Antibody variants modelled against an HNH domain-containing protein

The starting design is an antibody Fv that sits on an HNH domain-containing protein, with both of its chains contacting a surface made mostly of loops and helices. All structures and binding effects described here are computed, and none has been tested by experiment.

Target sequence: MAFSEDIVSQAWKRAGGKCECRRSICGHSGRCNKTLLWGSRGADTEYGWEVHHINSDGPDSLSNCEILCQKCHKNTQSYGG

Starting design: VH: QVQLQESGPGLVKPSETLSLTCTVSGFSVSKYGSHWVRQAPGKGLEWLGVILNSGTTYYNTPFTSRLTISVDTSKNQFSLKLSSVTAADTAVYYCARNEKEVIKHWGQGTLVTVSS VL: EIVLTQSPDFQSVTPKEKVTITCRASQSVELFLHWYQQKPDQSPKLLIKHISWPLSGIPSRFSGSGSGTDFTLTINSLEAEDAATYYCQQDLNGPPTFGQGTKLEIK

Backbone model:
Amino acid sequence: MAFSEDIVSQAWKRAGGKCECRRSICGHSGRCNKTLLWGSRGADTEYGWEVHHINSDGPDSLSNCEILCQKCHKNTQSYGG
Amino acid sequence: QVQLQESGPGLVKPSETLSLTCTVSGFSVSKYGSHWVRQAPGKGLEWLGVILNSGTTYYNTPFTSRLTISVDTSKNQFSLKLSSVTAADTAVYYCARNEKEVIKHWGQGTLVTVSS
Amino acid sequence: EIVLTQSPDFQSVTPKEKVTITCRASQSVELFLHWYQQKPDQSPKLLIKHISWPLSGIPSRFSGSGSGTDFTLTINSLEAEDAATYYCQQDLNGPPTFGQGTKLEIK
Repeated sequence: MAFSEDIVSQAWKRAGGKCECRRSICGHSGRCNKTLLWGSRGADTEYGWEVHHINSDGPDSLSNCEILCQKCHKNTQSYGG
Repeated sequence: QVQLQESGPGLVKPSETLSLTCTVSGFSVSKYGSHWVRQAPGKGLEWLGVILNSGTTYYNTPFTSRLTISVDTSKNQFSLKLSSVTAADTAVYYCARNEKEVIKHWGQGTLVTVSS
Repeated sequence: EIVLTQSPDFQSVTPKEKVTITCRASQSVELFLHWYQQKPDQSPKLLIKHISWPLSGIPSRFSGSGSGTDFTLTINSLEAEDAATYYCQQDLNGPPTFGQGTKLEIK
């Protein structure tokens, strides 16, 4: 399953180039907002990020798409997904 | 198939520590988050905390000073210790775990009564 | 902490009727809203995750809808086995929290 590049572009614009995680188990109150770099997509680096399915069984839609910094992405996988 | 089973004393005296163990079978305890949830008699569900596969713990705010969740991967178990209990801690205690992003698998629950 | 308020607290229902249970969150929970069923003396059972995604094996009469702060669980044709307490649950912000529950009983 993969998001289209159009969906990723829309999600990135919605995110404002910042991590969208709001899960408090990732060590933040409210939205994470860690600054990301477009060119660091998929890189495990300081400004790296991933495109994440909120519902792993759900569609490749914008509403199921979340831009996450590497820390929040790893924590979300550790929580269970 | 995943099974969870709570074990531990059903009666605990006030001011003592409530200690429970959850034995997991059919799956590794270390793959997903391991949770404790309780339900006071006739009341709703209250999430207590989680230990993630990284070992990181998160506790519900009222319990941060009293609650310890730990894991023993060699026994495929995780545990709960709740110190300084009162009658308000009387509840059915459930262990539970994620499958992927949501809590899906639950134990049968065990009633713990806090009484002199 | 996000408070989830369910309505009604209790409903006495007749088989084959349509039942609607609502859940209102004190702030947006986005897609992170789930529904559980708990029959008497049993552990909770996950019915629907992420607002509207039913788990495998859940009868098609159960559906979920809503967005943001207002969510609904619908049972389109109630069966006697559906007598239970239903909880919404969020796991977006703060500790995971549950609604206070909605108890359905058969008339």

Residues are numbered sequentially along each chain, not by an antibody scheme. The heavy chain covers target I25 and the stretch from S78 to G80, and its CDR-H3 loop also reaches target N55, S56 and D57. The light chain lies against target R22 to S24 and the segment from I54 to G58. The starting design is the current lead until a variant outranks it, and each round begins from the current lead.

Round 1 combines heavy-chain N53->Y / light-chain H50->L. The asparagine hydrogen-bonds to target S78, and the histidine rests against target I54 and N55. The predicted effect is neutral, and neither mutation is kept. The tyrosine lies against target K74 and N75 instead of S78, while the leucine retains only N55. Elsewhere, light-chain K49 gains a hydrogen bond to target S56, and the losses include the salt bridge from heavy-chain K100 to target D57. These changes may roughly cancel.

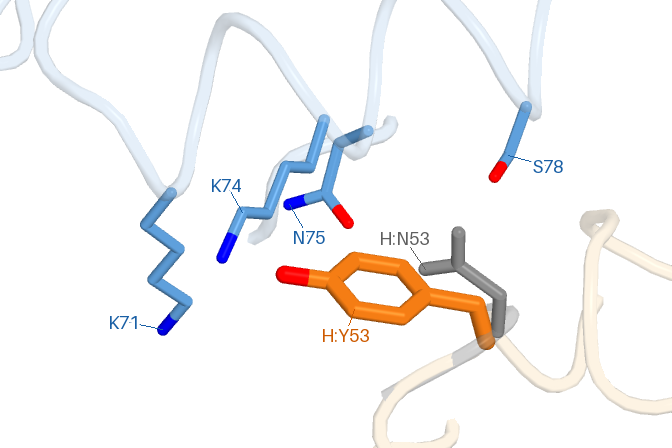
Heavy-chain N53->Y near target K74, N75 and S78, with the old binder laid onto the new pose; the old side chain is gray, the new one orange and the target residues blue. These views use one predicted model apiece and draw its polar contacts as dashes; the text goes by what most predictions agree on, which may be fewer bonds.

Round 2 tests heavy-chain N98->S / E101->R in CDR-H3. N98 hydrogen-bonds to the backbone of target Y79, while E101 touches target N55 and hydrogen-bonds to S56 and the G80 backbone. The modelled interaction gets weaker, and the pair is dropped. No reliable pose emerges, so the new contacts are unknown. Shortening one polar side chain and reversing the charge of another near target D57 could each be responsible.

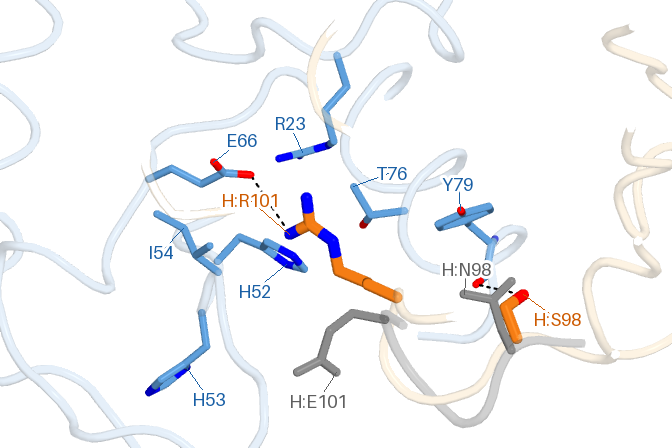
Heavy-chain N98->S / E101->R with target R23, H52, I54, T76 and Y79.

In round 3 the mutation is light-chain E30->F, at a CDR-L1 glutamate that forms a salt bridge with target R22. The modelled interaction is about as strong as before, so the glutamate stays. The phenylalanine lies against the same arginine, suggesting that contact with an aromatic ring can stand in for the charge pair.

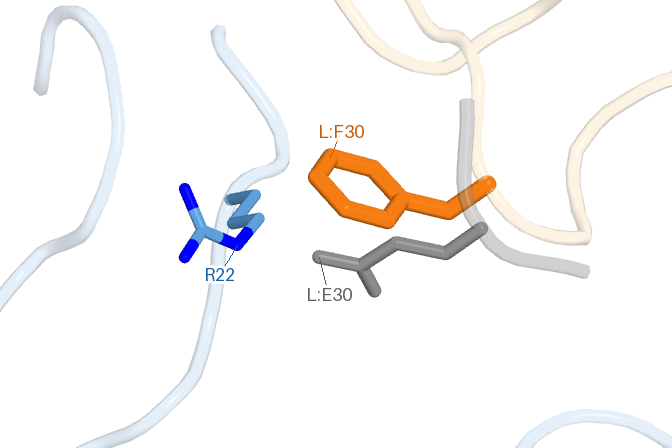
Light-chain E30->F beside target R22.

Round 4 introduces light-chain G94->L in CDR-L3, where the glycine backbone hydrogen-bonds to target S24. The modelled interface improves, and this variant becomes the current lead. The leucine preserves the hydrogen bond and adds contact with target I25, which heavy-chain L52 now touches too. The likely benefit is burial of a hydrophobic side chain that glycine cannot cover.

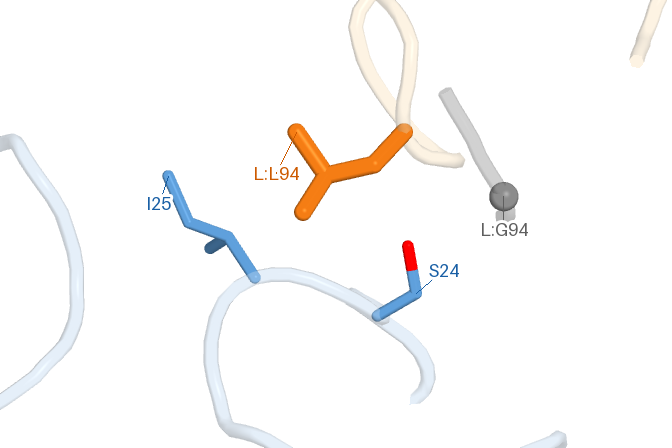
Light-chain G94->L beside target S24 and I25.

Round 5 makes light-chain W53->N in CDR-L2. In the current lead, the tryptophan lies across target N55, D57 and G58. The predicted effect is strongly negative, and the tryptophan is retained. The variant cannot be placed on the target with confidence. A broad ring probably suits the exposed backbone around target G58, which a small amide would cover poorly.

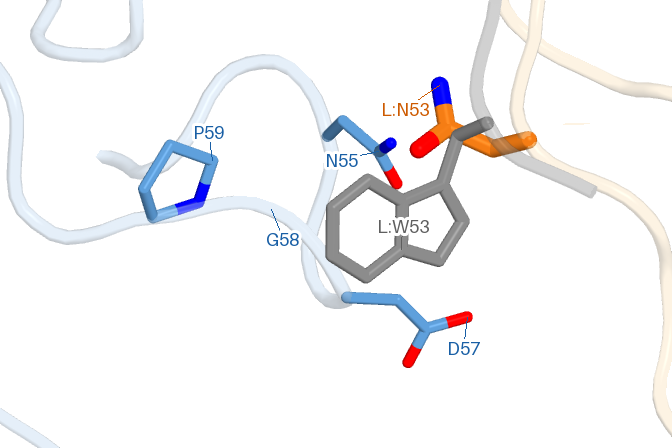
Light-chain W53->N with target N55, D57, G58 and P59.

Round 6 pairs heavy-chain E101->Y / light-chain L92->F. The glutamate hydrogen-bonds to target S56 and touches S78. The leucine, in CDR-L3, sits against target R22 and R23 and shares a backbone hydrogen bond with S24. The modelled interaction gets much weaker, and both mutations are discarded. There is no dependable pose to inspect. Either aromatic ring might crowd the interface, but their effects cannot be separated here.

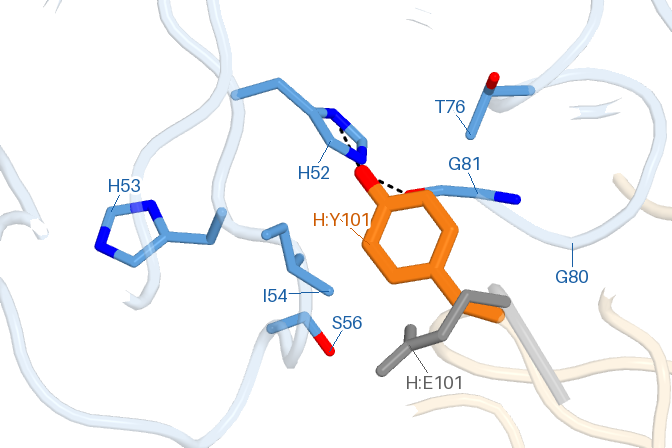
Heavy-chain E101->Y with target H52, I54, S56, T76 and G80.

Round 7 changes that leucine alone, through light-chain L92->Y, at its contact with target R22 and R23. The modelled interface deteriorates sharply, leaving the current lead in place. The pose is again uncertain, but this position is evidently sensitive by itself. Leucine may fit along the nonpolar stems of the arginines in a way that a larger, rigid ring cannot.

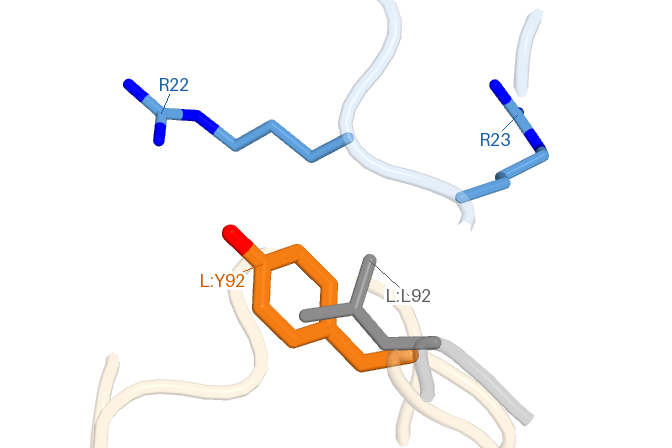
Light-chain L92->Y beside target R22 and R23.

Round 8 tests heavy-chain Y32->V / N53->T. The CDR-H1 tyrosine only grazes target Q77 to G80, and the CDR-H2 asparagine has no consistent target contact in the current lead. The predicted effect is positive, and both mutations are carried forward. The valine remains peripheral, whereas the threonine sits against target S78 and hydrogen-bonds to it through both backbone and side chain. Heavy-chain N98 and K100 also gain contact with target G80 and D57, respectively. The threonine's bonds offer a plausible explanation, although neither mutation is tested alone.

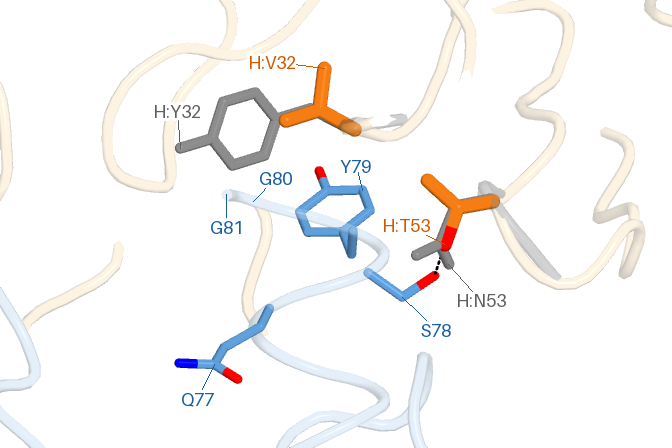
Heavy-chain Y32->V / N53->T with target Q77 to G81.

Round 9 combines heavy-chain G33->F / light-chain H50->M. The glycine, in CDR-H1, shares a backbone hydrogen bond with target Y79, and the CDR-L2 histidine touches target I54 and N55. The modelled interaction gets stronger, making this variant the current lead. The phenylalanine spans target I25, S78 and Y79, while the methionine touches N55. Heavy-chain H35 and L52 lose contact with target Y79 as heavy-chain N98 gains it, and heavy-chain T53 gives up its backbone bond to target S78. Heavy-chain E101 acquires a salt bridge to target R23 and a hydrogen bond to target H52. Added hydrophobic packing and the rearranged polar contacts may both help, but the gain belongs to the pair.

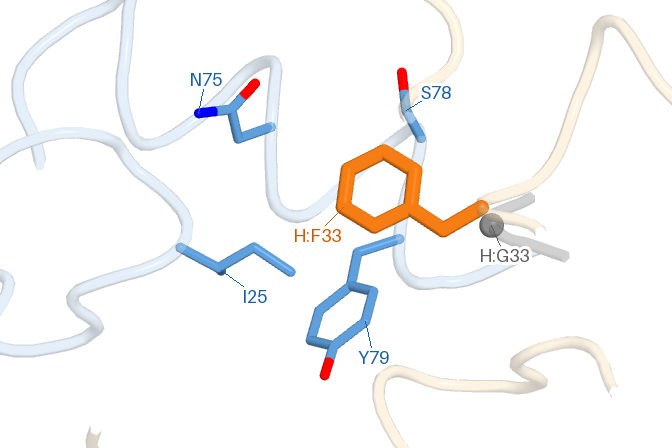
Heavy-chain G33->F with target I25, N75, S78 and Y79.

Round 10 makes heavy-chain E101->M / light-chain M50->H. Besides bonding to target R23 and H52, the glutamate contacts T76 and Y79; the light-chain methionine touches target N55. The modelled interface deteriorates, and the pair is set aside. The restored histidine regains target I54, but heavy-chain M101 merely rests against target N75 and T76. Heavy-chain K100 loses its bonds to target D57 and G80, and heavy-chain F33 loses target Y79. Removing the carboxylate plausibly unsettles CDR-H3, though the light-chain reversion may also contribute.

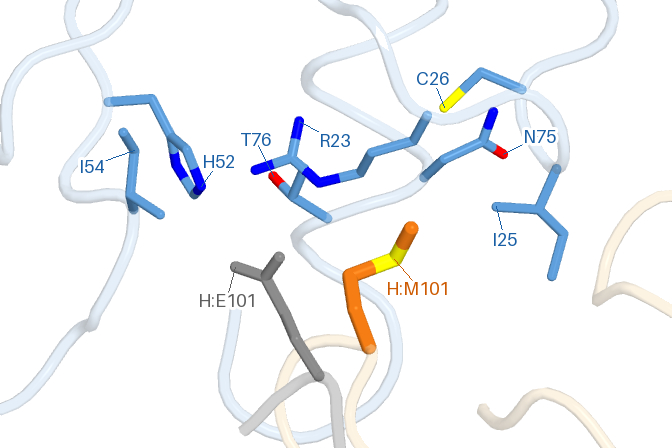
Heavy-chain E101->M with target R23, H52, N75 and T76.

In round 11 the mutations are heavy-chain T53->S / light-chain L94->I. The threonine hydrogen-bonds to target S78, and the leucine contacts target S24 and I25. The modelled interface is essentially unchanged, and the current lead stays. Both replacements reproduce the earlier contacts, including the backbone bond to target S24. This suggests that a small hydroxyl side chain and a branched hydrophobic one matter more than the exact residues.

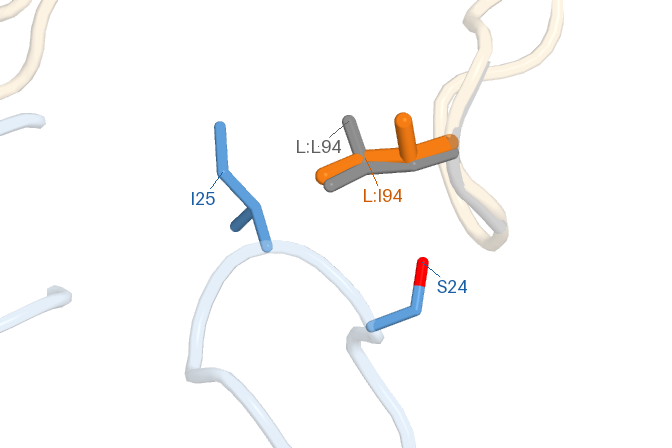
Light-chain L94->I beside target S24 and I25.

Round 12 introduces heavy-chain N98->F, where the asparagine lies against target Y79. The predicted effect is negative, so the asparagine remains. The phenylalanine still touches Y79, but heavy-chain K100 loses its bonds to target D57 and G80, and heavy-chain E101 exchanges its salt bridge with target R23 for hydrogen bonds to S56. The extra bulk appears to shift CDR-H3 away from its charged partners.

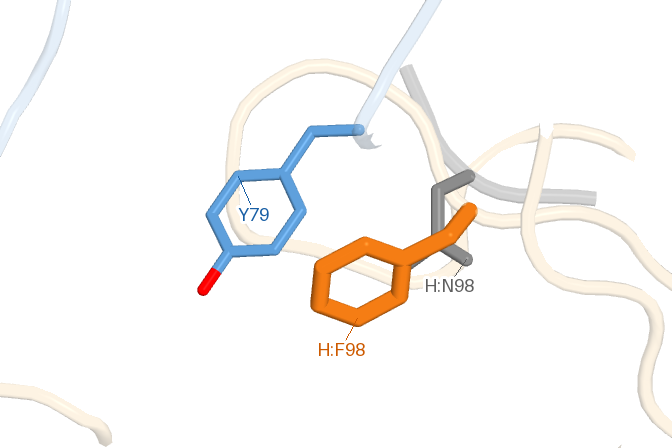
Heavy-chain N98->F beside target Y79.

Round 13 pairs heavy-chain F33->Y / light-chain W53->R. The phenylalanine contacts target I25, S78 and Y79, and the tryptophan covers target D57 and G58. The modelled interaction gets far weaker, and neither mutation is adopted. Without a trustworthy pose, contacts cannot explain the result. Loss of the tryptophan ring would be consistent with round 5, but burying a new hydroxyl at heavy-chain position 33 could also be costly.

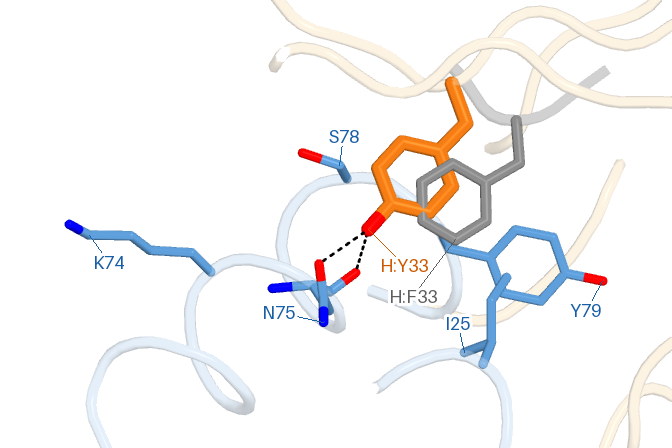
Heavy-chain F33->Y with target I25, N75, S78 and Y79.

Round 14 tests light-chain L92->D. Here the leucine lies against target R22 and shares a backbone hydrogen bond with S24. The predicted effect is strongly negative, and the leucine is kept. The aspartate makes only glancing contact with target R22 to S24, despite the two positive charges there, and the heavy-chain salt bridges to target D57 and R23 disappear. Together with the aromatic replacements, this suggests that the site depends on nonpolar fit more than on opposite charge.

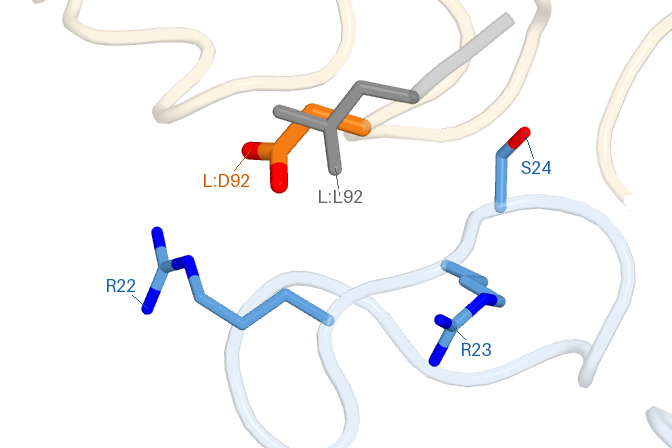
Light-chain L92->D with target R22, R23 and S24.

Round 15 makes heavy-chain L52->H / Y58->F, at two CDR-H2 residues that both touch target I25. The modelled interface deteriorates, and the pair is not retained. The histidine hydrogen-bonds to target N75 instead, and the phenylalanine scarcely reaches I25 and G27. Heavy-chain E101 also leaves target R23, H52 and T76 for S56. Uncovering target I25 is a likely cost, although it cannot be assigned to either mutation alone.

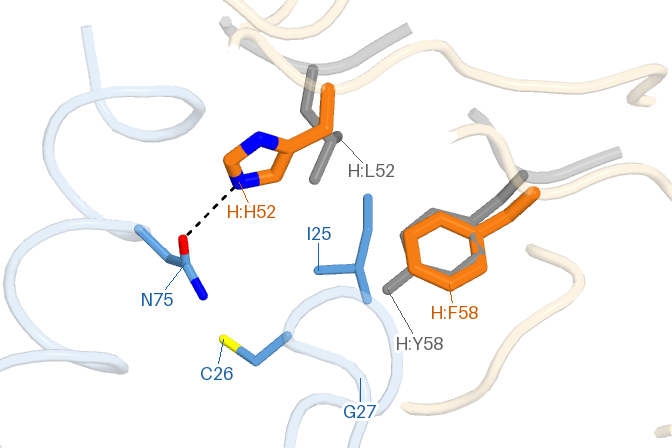
Heavy-chain L52->H / Y58->F with target I25, G27 and N75.

The best design overall is the round 9 variant, which carries heavy-chain Y32->V / G33->F / N53->T and light-chain H50->M / G94->L. Its modelled interaction is much stronger than that of the starting design, and its interface is predicted with moderate confidence.

Final design: VH: QVQLQESGPGLVKPSETLSLTCTVSGFSVSKVFSHWVRQAPGKGLEWLGVILTSGTTYYNTPFTSRLTISVDTSKNQFSLKLSSVTAADTAVYYCARNEKEVIKHWGQGTLVTVSS VL: EIVLTQSPDFQSVTPKEKVTITCRASQSVELFLHWYQQKPDQSPKLLIKMISWPLSGIPSRFSGSGSGTDFTLTINSLEAEDAATYYCQQDLNLPPTFGQGTKLEIK

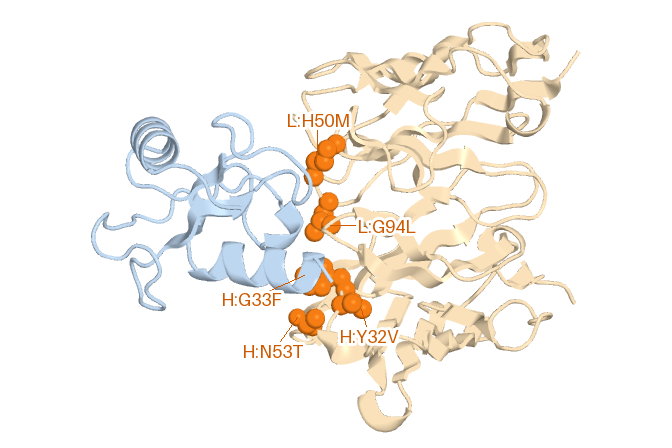
The whole final complex, with the target pale blue, the binder pale orange and the side chains that differ from the start as orange spheres.

Against this target, the predictions favor hydrophobic cover for I25 and Y79. Heavy-chain F33 touches both, while heavy-chain L52 and Y58 and a leucine or isoleucine at light-chain position 94 surround target I25. They also favor tryptophan at light-chain position 53, over target D57 and G58, and leucine at light-chain position 92, against target R22. The preferred polar contacts come from a small hydroxyl side chain at heavy-chain position 53, bonded to target S78, and from heavy-chain K100 and E101, paired with target D57 and R23, although these positions are varied only in combination or, for K100, not at all. Light-chain position 30 accepts either glutamate or phenylalanine. The predictions argue most strongly against replacing light-chain W53 with a polar residue or placing an aromatic or acidic residue at light-chain position 92. They also disfavor a bulky ring at heavy-chain position 98 and combinations that remove heavy-chain E101 or uncover target I25.